The target is a bacterial type II toxin-antitoxin system toxin of the RelE/ParE family: MSLRIEWTPAAERDIRSLDRVTRERIRQAVSRFAASGYGDVTRLQGYAREWRLRVGQWRVRFTLLADAQTLVVLRILPRGQAYRT

The starting design is a helical minibinder of 94 residues: MRQARELFAAVEADEGMPRALKQFLLADLRAVLENPSAAKRALEVLRGVFAVLMDYQIEAVRSSPGGSPEEVRQLQQVREDVTDEYDRQASRLQ

Computed backbone of the complex, before any changes:
Amino acid sequence: MSLRIEWTPAAERDIRSLDRVTRERIRQAVSRFAASGYGDVTRLQGYAREWRLRVGQWRVRFTLLADAQTLVVLRILPRGQAYRT
Amino acid sequence: MRQARELFAAVEADEGMPRALKQFLLADLRAVLENPSAAKRALEVLRGVFAVLMDYQIEAVRSSPGGSPEEVRQLQQVREDVTDEYDRQASRLQ
Repeated sequence: MSLRIEWTPAAERDIRSLDRVTRERIRQAVSRFAASGYGDVTRLQGYAREWRLRVGQWRVRFTLLADAQTLVVLRILPRGQAYRT
Repeated sequence: MRQARELFAAVEADEGMPRALKQFLLADLRAVLENPSAAKRALEVLRGVFAVLMDYQIEAVRSSPGGSPEEVRQLQQVREDVTDEYDRQASRLQ
């Protein structure tokens, strides 16, 4: 069973700012993770219900809705930008 | 440590759980089991894992044809009681 995927407006803006090849790579990585669990995922905060999925130099931040079946993509940030903020 | 092993086994055994959900819950639990000396951090992670597991179970009951609102309320109460107990235990370690 796969998690449903939803994208925030901020995540949609983040992914639109990337070149076509990078956008496709990230969309495929998120889809594959939601379907199969494949991917390098780490919790960002202990109780904040937020994780990151590593896709090359990019970090896909996501949370889980209260239904525990919907993955919400929050942001797509490069490693350096997440660190600097 | 017993709580972390019990939750790990329960997550592993759940064949209906989406694989993505299973993977990040197991990653959290594995981290707790590999670093047993970080007691306060472990309680915080276990609290989060338990809350997600309870949310998953509550949704399964809500969406089941035989699920009752009373069973949902009882599961919600368990979620609150156990997460409160995790918080109490964590505060005693400070």

The site centers on a hydrophobic patch formed by target F33, V41, W51, F62 and L64, with target R43 and R49 nearby. The binder's second helix sets F24 on the patch and pairs D28 with target R43, while its third helix pairs D55 with target R49. Every structure here, and every gain, loss or lack of effect, is a computational estimate rather than a measurement. Each new design is made from the best so far, called the working design, and compared with it.

## Design 1

What does S63R do in the binder's third helix? It is expected to leave affinity about the same. S63 has no steady target contact, and the arginine only brings a positive charge near target R4. Binder V52 gains contact with target L64, but the replacement is not kept.

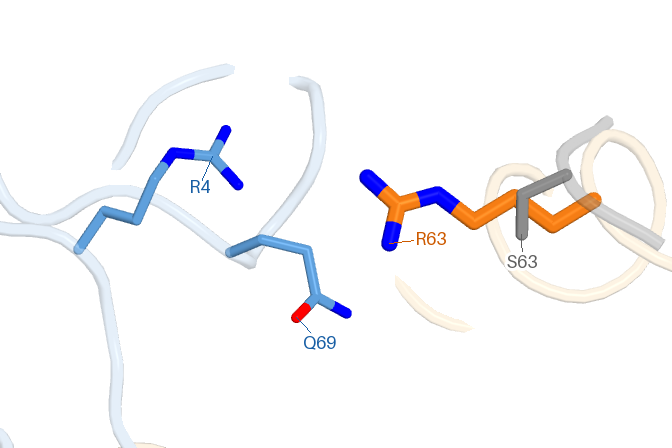
S63R with target R4 and Q69; close-ups show the old side chain in gray, the new one in orange and target residues in blue. In every panel, a dashed line is a polar contact in that particular model; the text goes by what most predictions agree on, which may be fewer bonds.

## Design 2

What if D28E lengthens the acid on the second helix? This design is more likely to bind, by the model. Glutamate keeps the salt bridge to target R43, packs against that residue and target W51, and hydrogen bonds to W51. These additions plausibly outweigh a few contacts lost around binder positions 18 to 20. E28 enters the working design.

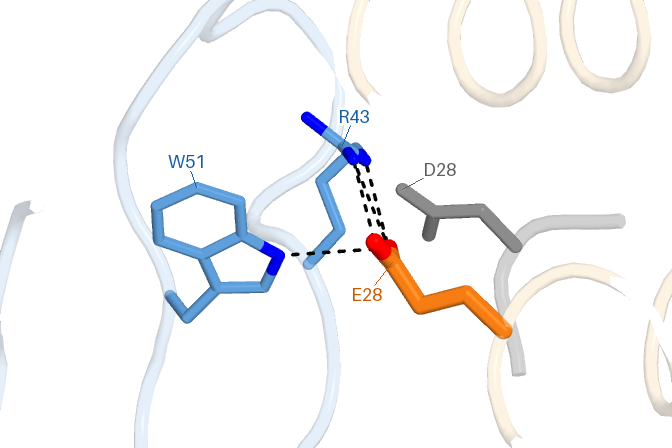
D28E with target R43 and W51.

## Design 3

How does E44L fare in the third helix? It is expected to reduce affinity sharply. E44 rests against target Q45 and hydrogen bonds to the backbone of target G46. A leucine side chain cannot make that bond, which may be why no reliable complex is predicted. E44 stays.

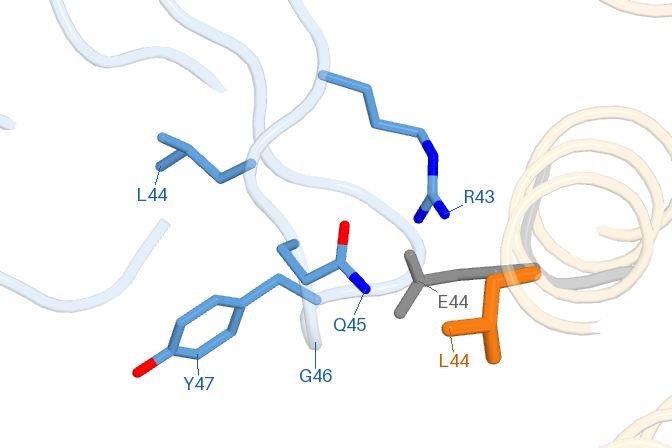
E44L beside target R43, L44, Q45, G46 and Y47.

## Design 4

What happens when F24L trades a ring for a branched side chain? The replacement is expected to enhance affinity. Leucine retains contact with target F33, V41, W51 and L64 and also reaches F62, suggesting that it settles comfortably into the patch. Peripheral contacts shift too: binder P18 regains target L3, while binder E28 stops packing against target W51. L24 is carried forward.

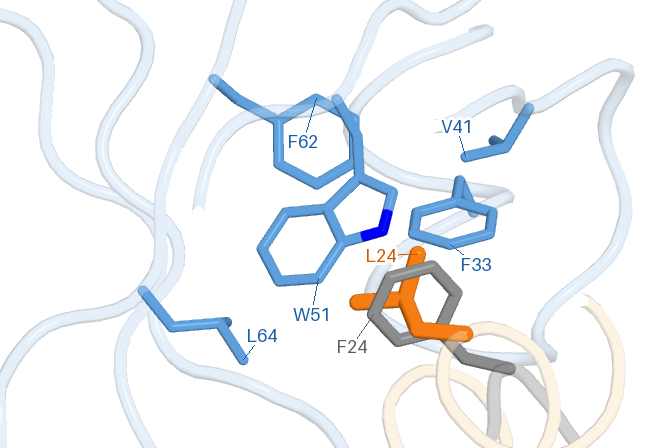
F24L among target F33, V41, W51, F62 and L64.

## Design 5

What comes of combining L21I, E28W and D55M? By the model, binding becomes far less likely, and no dependable pose emerges. L21 only grazes the target, but E28 and D55 form salt bridges with target R43 and R49. Losing both acids is a likely cause, although the three effects cannot be separated. The working design stands.

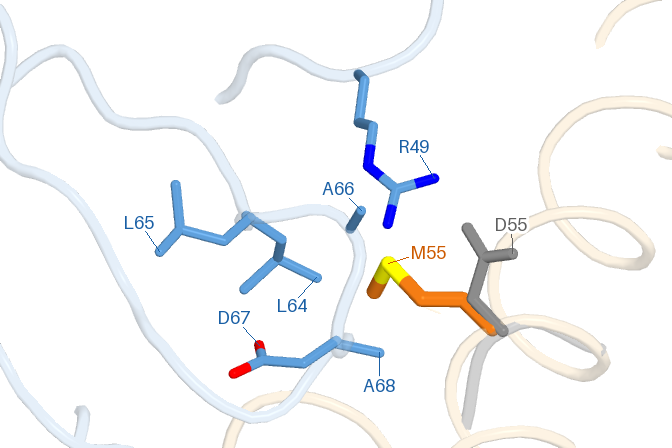
D55M overlaid on the earlier pose, near target R49, L64, A66 and D67.

## Design 6

How does the model respond to L24Y? It finds the design much less likely to bind and cannot place it with confidence. Leucine's neighbors in the target patch are hydrophobic. Phenylalanine also fits there, so the trouble is probably the added length and polarity of tyrosine's hydroxyl group. L24 remains.

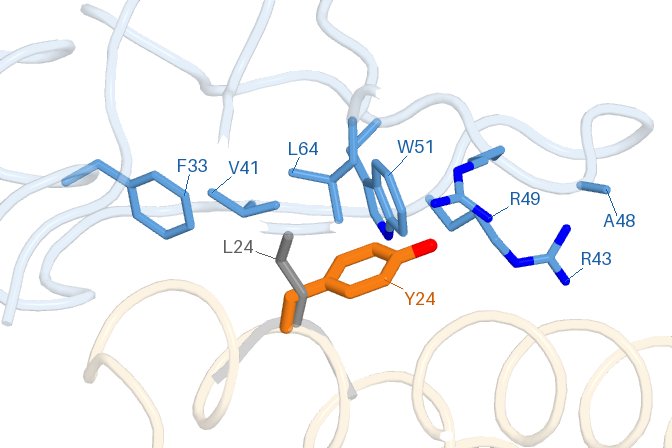
L24Y on the earlier pose, with target F33, V41, W51 and L64.

## Design 7

What follows from A20E, L24R and S91G together? They are expected to reduce affinity greatly, leaving no convincing complex. A20 nestles against target L3, F33 and A34, L24 occupies the patch, and S91 has no steady target contact. Burying charges in two nonpolar spots is probably costly, since charged groups must give up water to enter. None of the three is kept.

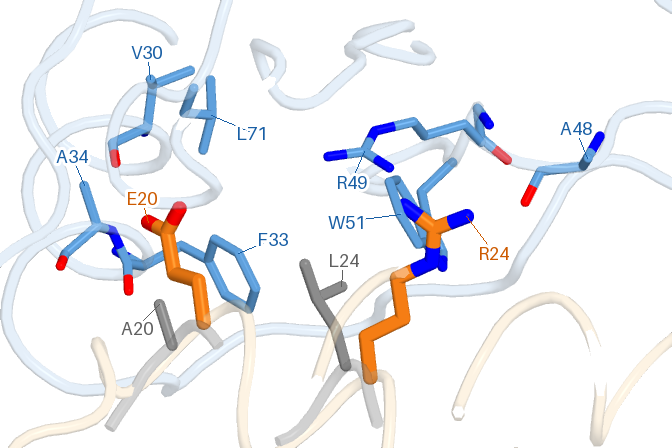
L24R and A20E on the earlier pose, with target F33, A34, R49 and W51.

## Design 8

Where do Q23H, E28D and Q89E lead? Together they are expected to enhance affinity. Q23 only brushes the target, whereas histidine lies against target F33 and V41 and hydrogen bonds to the backbone of target G37. D28 keeps the salt bridge to target R43 and restores the hydrogen bond to target W51, which E28 has by now lost. Either acid can therefore make that bond, apparently depending on its surroundings.

Position 89 has no steady target contact before or after. No single replacement can take the credit, and all three join the working design.

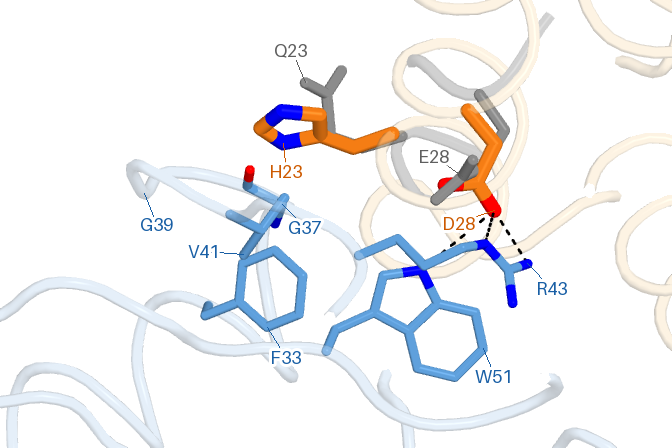
Q23H and E28D with target F33, G37, V41, R43 and W51.

## Design 9

What is the effect of P18V, L24W and D55F? The design is far less likely to bind, by the model, and has no settled pose. The replacements disturb P18's contact with target M1 and L3, L24's seat in the patch and D55's salt bridge to target R49. Tryptophan may be too bulky, though the lost acid could matter as much. The set is dropped.

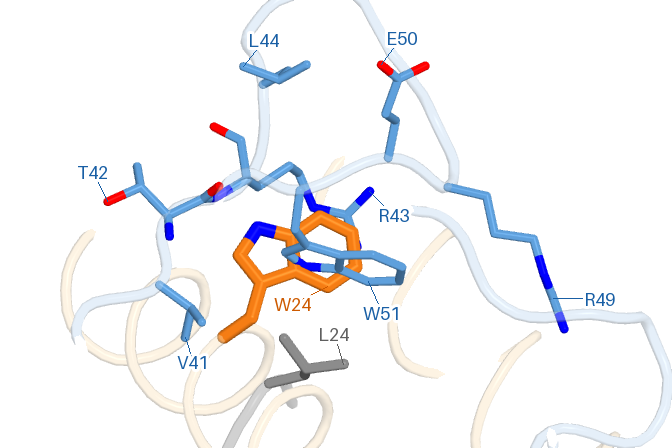
L24W on the earlier pose, with target V41, R43, R49 and W51.

## Design 10

How do R19P, A20E and V45I play out? They are expected to reduce affinity steeply, and no trustworthy pose is found. In the working design, R19 touches target S36, A20 sits against target L3, F33 and A34, and V45 skims target R43. Proline may alter the start of the second helix, and glutamate may again be too large and polar for position 20. Nothing is carried forward.

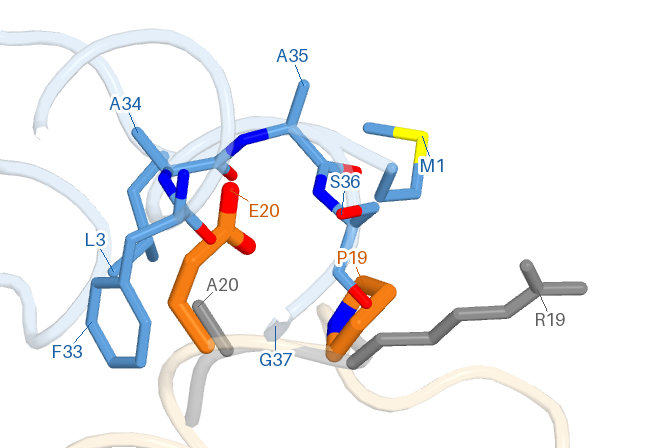
A20E and R19P on the earlier pose, with target L3, F33, A34 and S36.

## Design 11

What about P18I, R41A and A51M? The model makes binding much less likely and yields no reliable placement. P18 lies against target M1 and L3, R41 against target Q45, and A51 just reaches target R49. Losing proline's rigidity or arginine's reach could matter, but the contacts do not single out a cause. The working design is unchanged.

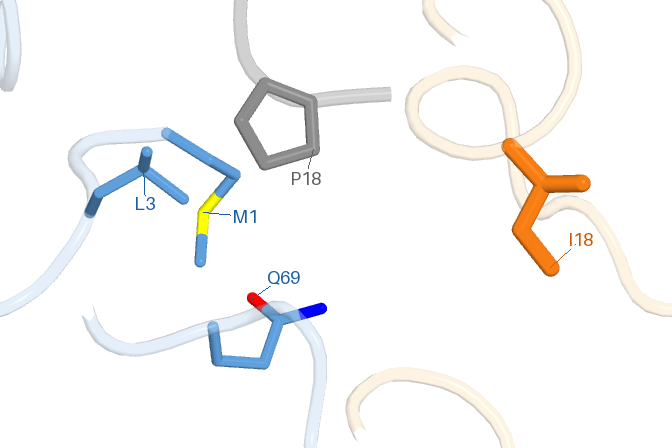
P18I on the earlier pose, with target M1, L3 and Q69.

## Design 12

What do R19L, L24M and S63R do in combination? They make binding more likely, by the model. L19 touches target S36 as arginine does, M24 meets the same patch residues as leucine, and R63 grazes target D67 and Q69. Binder H23 loses its packing with target F33, and binder D55 with target A66.

These contacts do not explain the gain. Flexible methionine may fit the patch more closely, but its effect is not isolated. All three replacements pass into the working design.

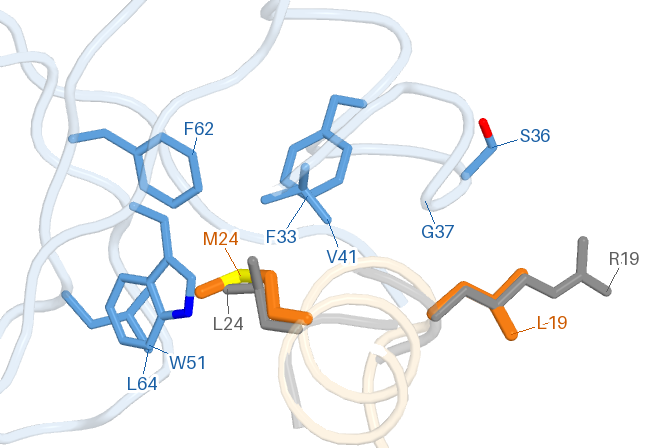
L24M and R19L with target F33, S36, V41, W51, F62 and L64.

## Design 13

What does D28L do on its own? It is expected to reduce affinity severely, with no credible pose remaining. Leucine resembles aspartate in shape but can form neither the salt bridge to target R43 nor the hydrogen bond to target W51. As the only change, it gives good reason to think that these polar interactions matter. D28 stays.

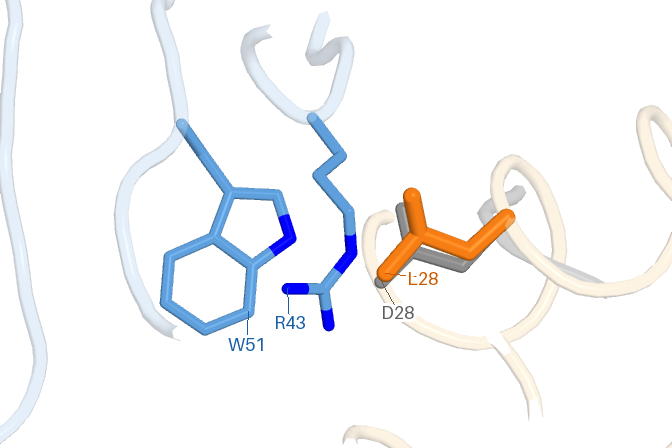
D28L on the earlier pose, with target R43 and W51.

## Design 14

How does a design with D28Y, G48Q and V49W compare? It is far less likely to bind, by the model, and its position on the target is uncertain. Tyrosine removes the charge that pairs with target R43. Binder G48 and V49 both lie at the fringe of that same arginine, so larger residues may also crowd it. All three replacements are set aside.

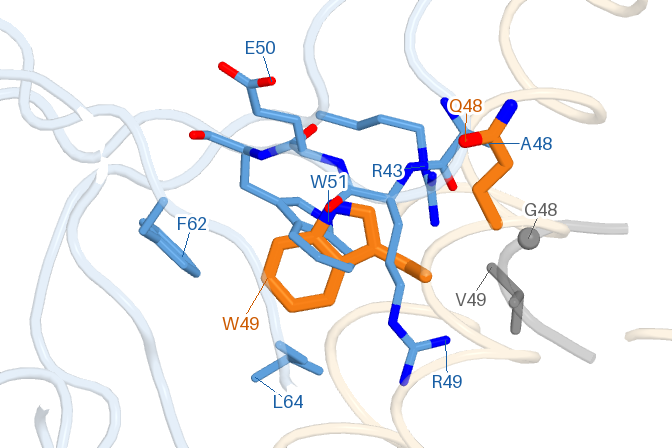
V49W and G48Q on the earlier pose, with target R43, A48, R49 and W51.

## Design 15

What results from P18N, D28R and R41H? The trio is expected to reduce affinity by a wide margin. The binder takes a different pose, in which none of the new residues steadily touches the target. Their predecessors engage target M1, L3, R43, W51 and Q45. Repulsion between binder R28 and target R43 plausibly contributes to the move. The working design holds.

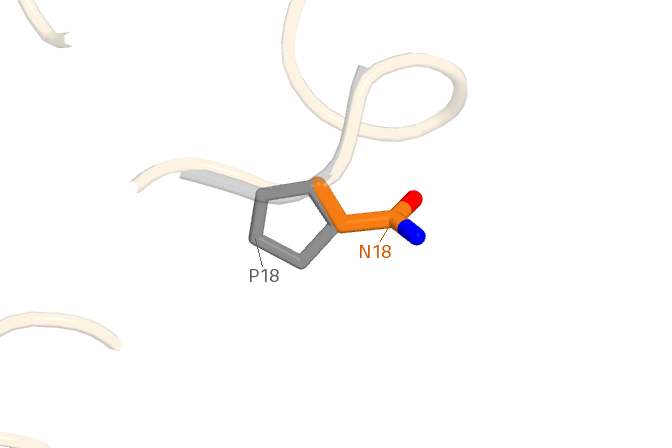
P18N, with the earlier binder laid onto this design's pose.

## Design 16

What if D28S, D55F and R63D are made at once? Binding is much less likely, by the model, which settles on no clear complex. R63 has only glancing contacts, so the more probable cause is the loss of both salt bridges, to target R43 and R49. These replacements are not retained.

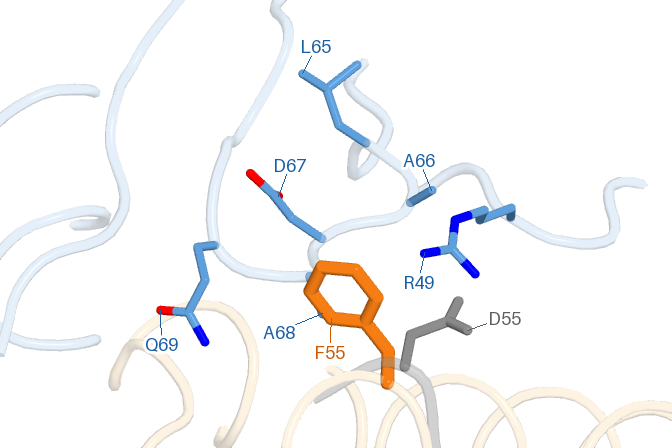
D55F on the earlier pose, with target R49, A66, D67 and Q69.

## Design 17

What does one extra carbon do in the binder replacement V49I? It is expected to reduce affinity. Valine and isoleucine both make only slight contact with target R43, but binder H23 loses its packing against target V41. The larger side chain may nudge the helices, though the local contacts offer no explanation. V49 stays.

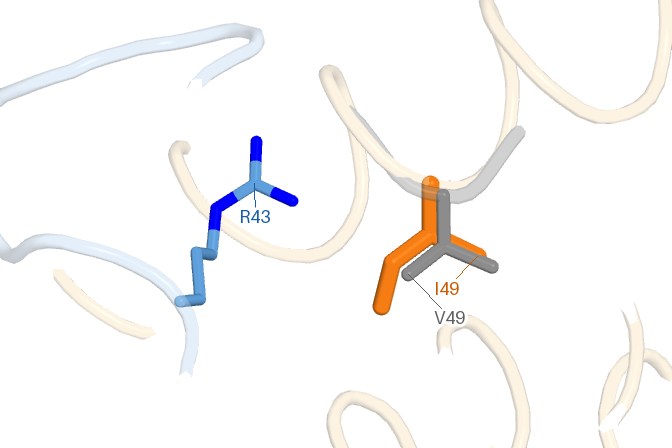
V49I beside target R43.

## Design 18

How do H23Q, L33M and Y56R fare? They are expected to reduce affinity strongly, and the predicted pose is unreliable. H23 hydrogen bonds to the backbone of target G37 and rests on target V41, while binder L33 has no steady target contact and Y56 skims target A68 and Q69. Losing histidine may contribute, but earlier designs dock with Q23, so the other replacements may share the blame. None is adopted.

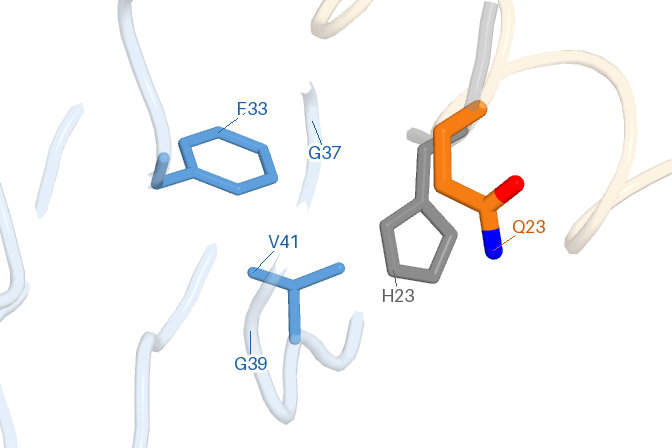
H23Q with target F33, G37, G39 and V41.

## The resulting binder

The best design overall is design 12: MRQARELFAAVEADEGMPLALKHMLLADLRAVLENPSAAKRALEVLRGVFAVLMDYQIEAVRRSPGGSPEEVRQLQQVREDVTDEYDREASRLQ

It differs from the start by R19L, Q23H, F24M, S63R and Q89E. By the model it is far more likely to bind than the starting design, and its interface is predicted with confidence.

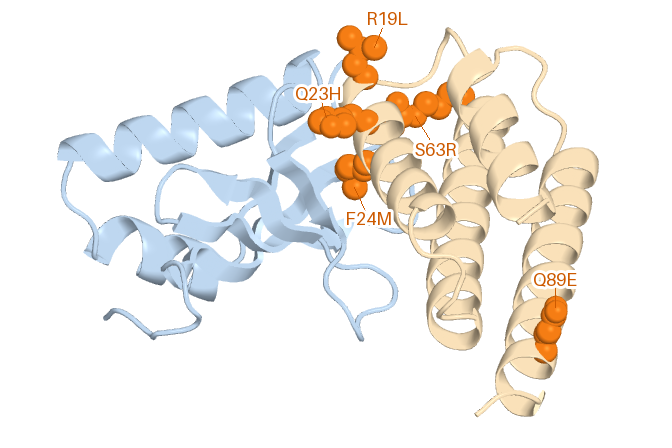
The whole final complex, with the target in pale blue, the binder in pale orange and side chains that differ from the start as orange spheres.

## What this target wants

The predictions favor an interface built around the binder's second helix. Position 24 suits a medium-sized hydrophobic side chain, leucine or methionine, against target F33, V41, W51, F62 and L64. Position 28 calls for an acid, aspartate or glutamate, to pair with target R43 and hydrogen bond to target W51. Around them, the favored design has a small A20 against target L3, F33 and A34, H23 at the backbone of target G37, and P18 against target M1 and L3.

On the third helix, the predictions favor keeping E44, which can engage the target's Q45 and G46 loop, and valine over isoleucine at position 49. An acid at position 55 opposite target R49 also appears useful, although it is only ever replaced alongside other residues.

The clearest things to avoid, by the model, are tyrosine at position 24 and leucine in place of the acid at 28 or 44. Combined replacements also argue, less directly, against arginine or tryptophan at 24, glutamate at 20, other non-acidic residues at 28, and giving up the proline at 18.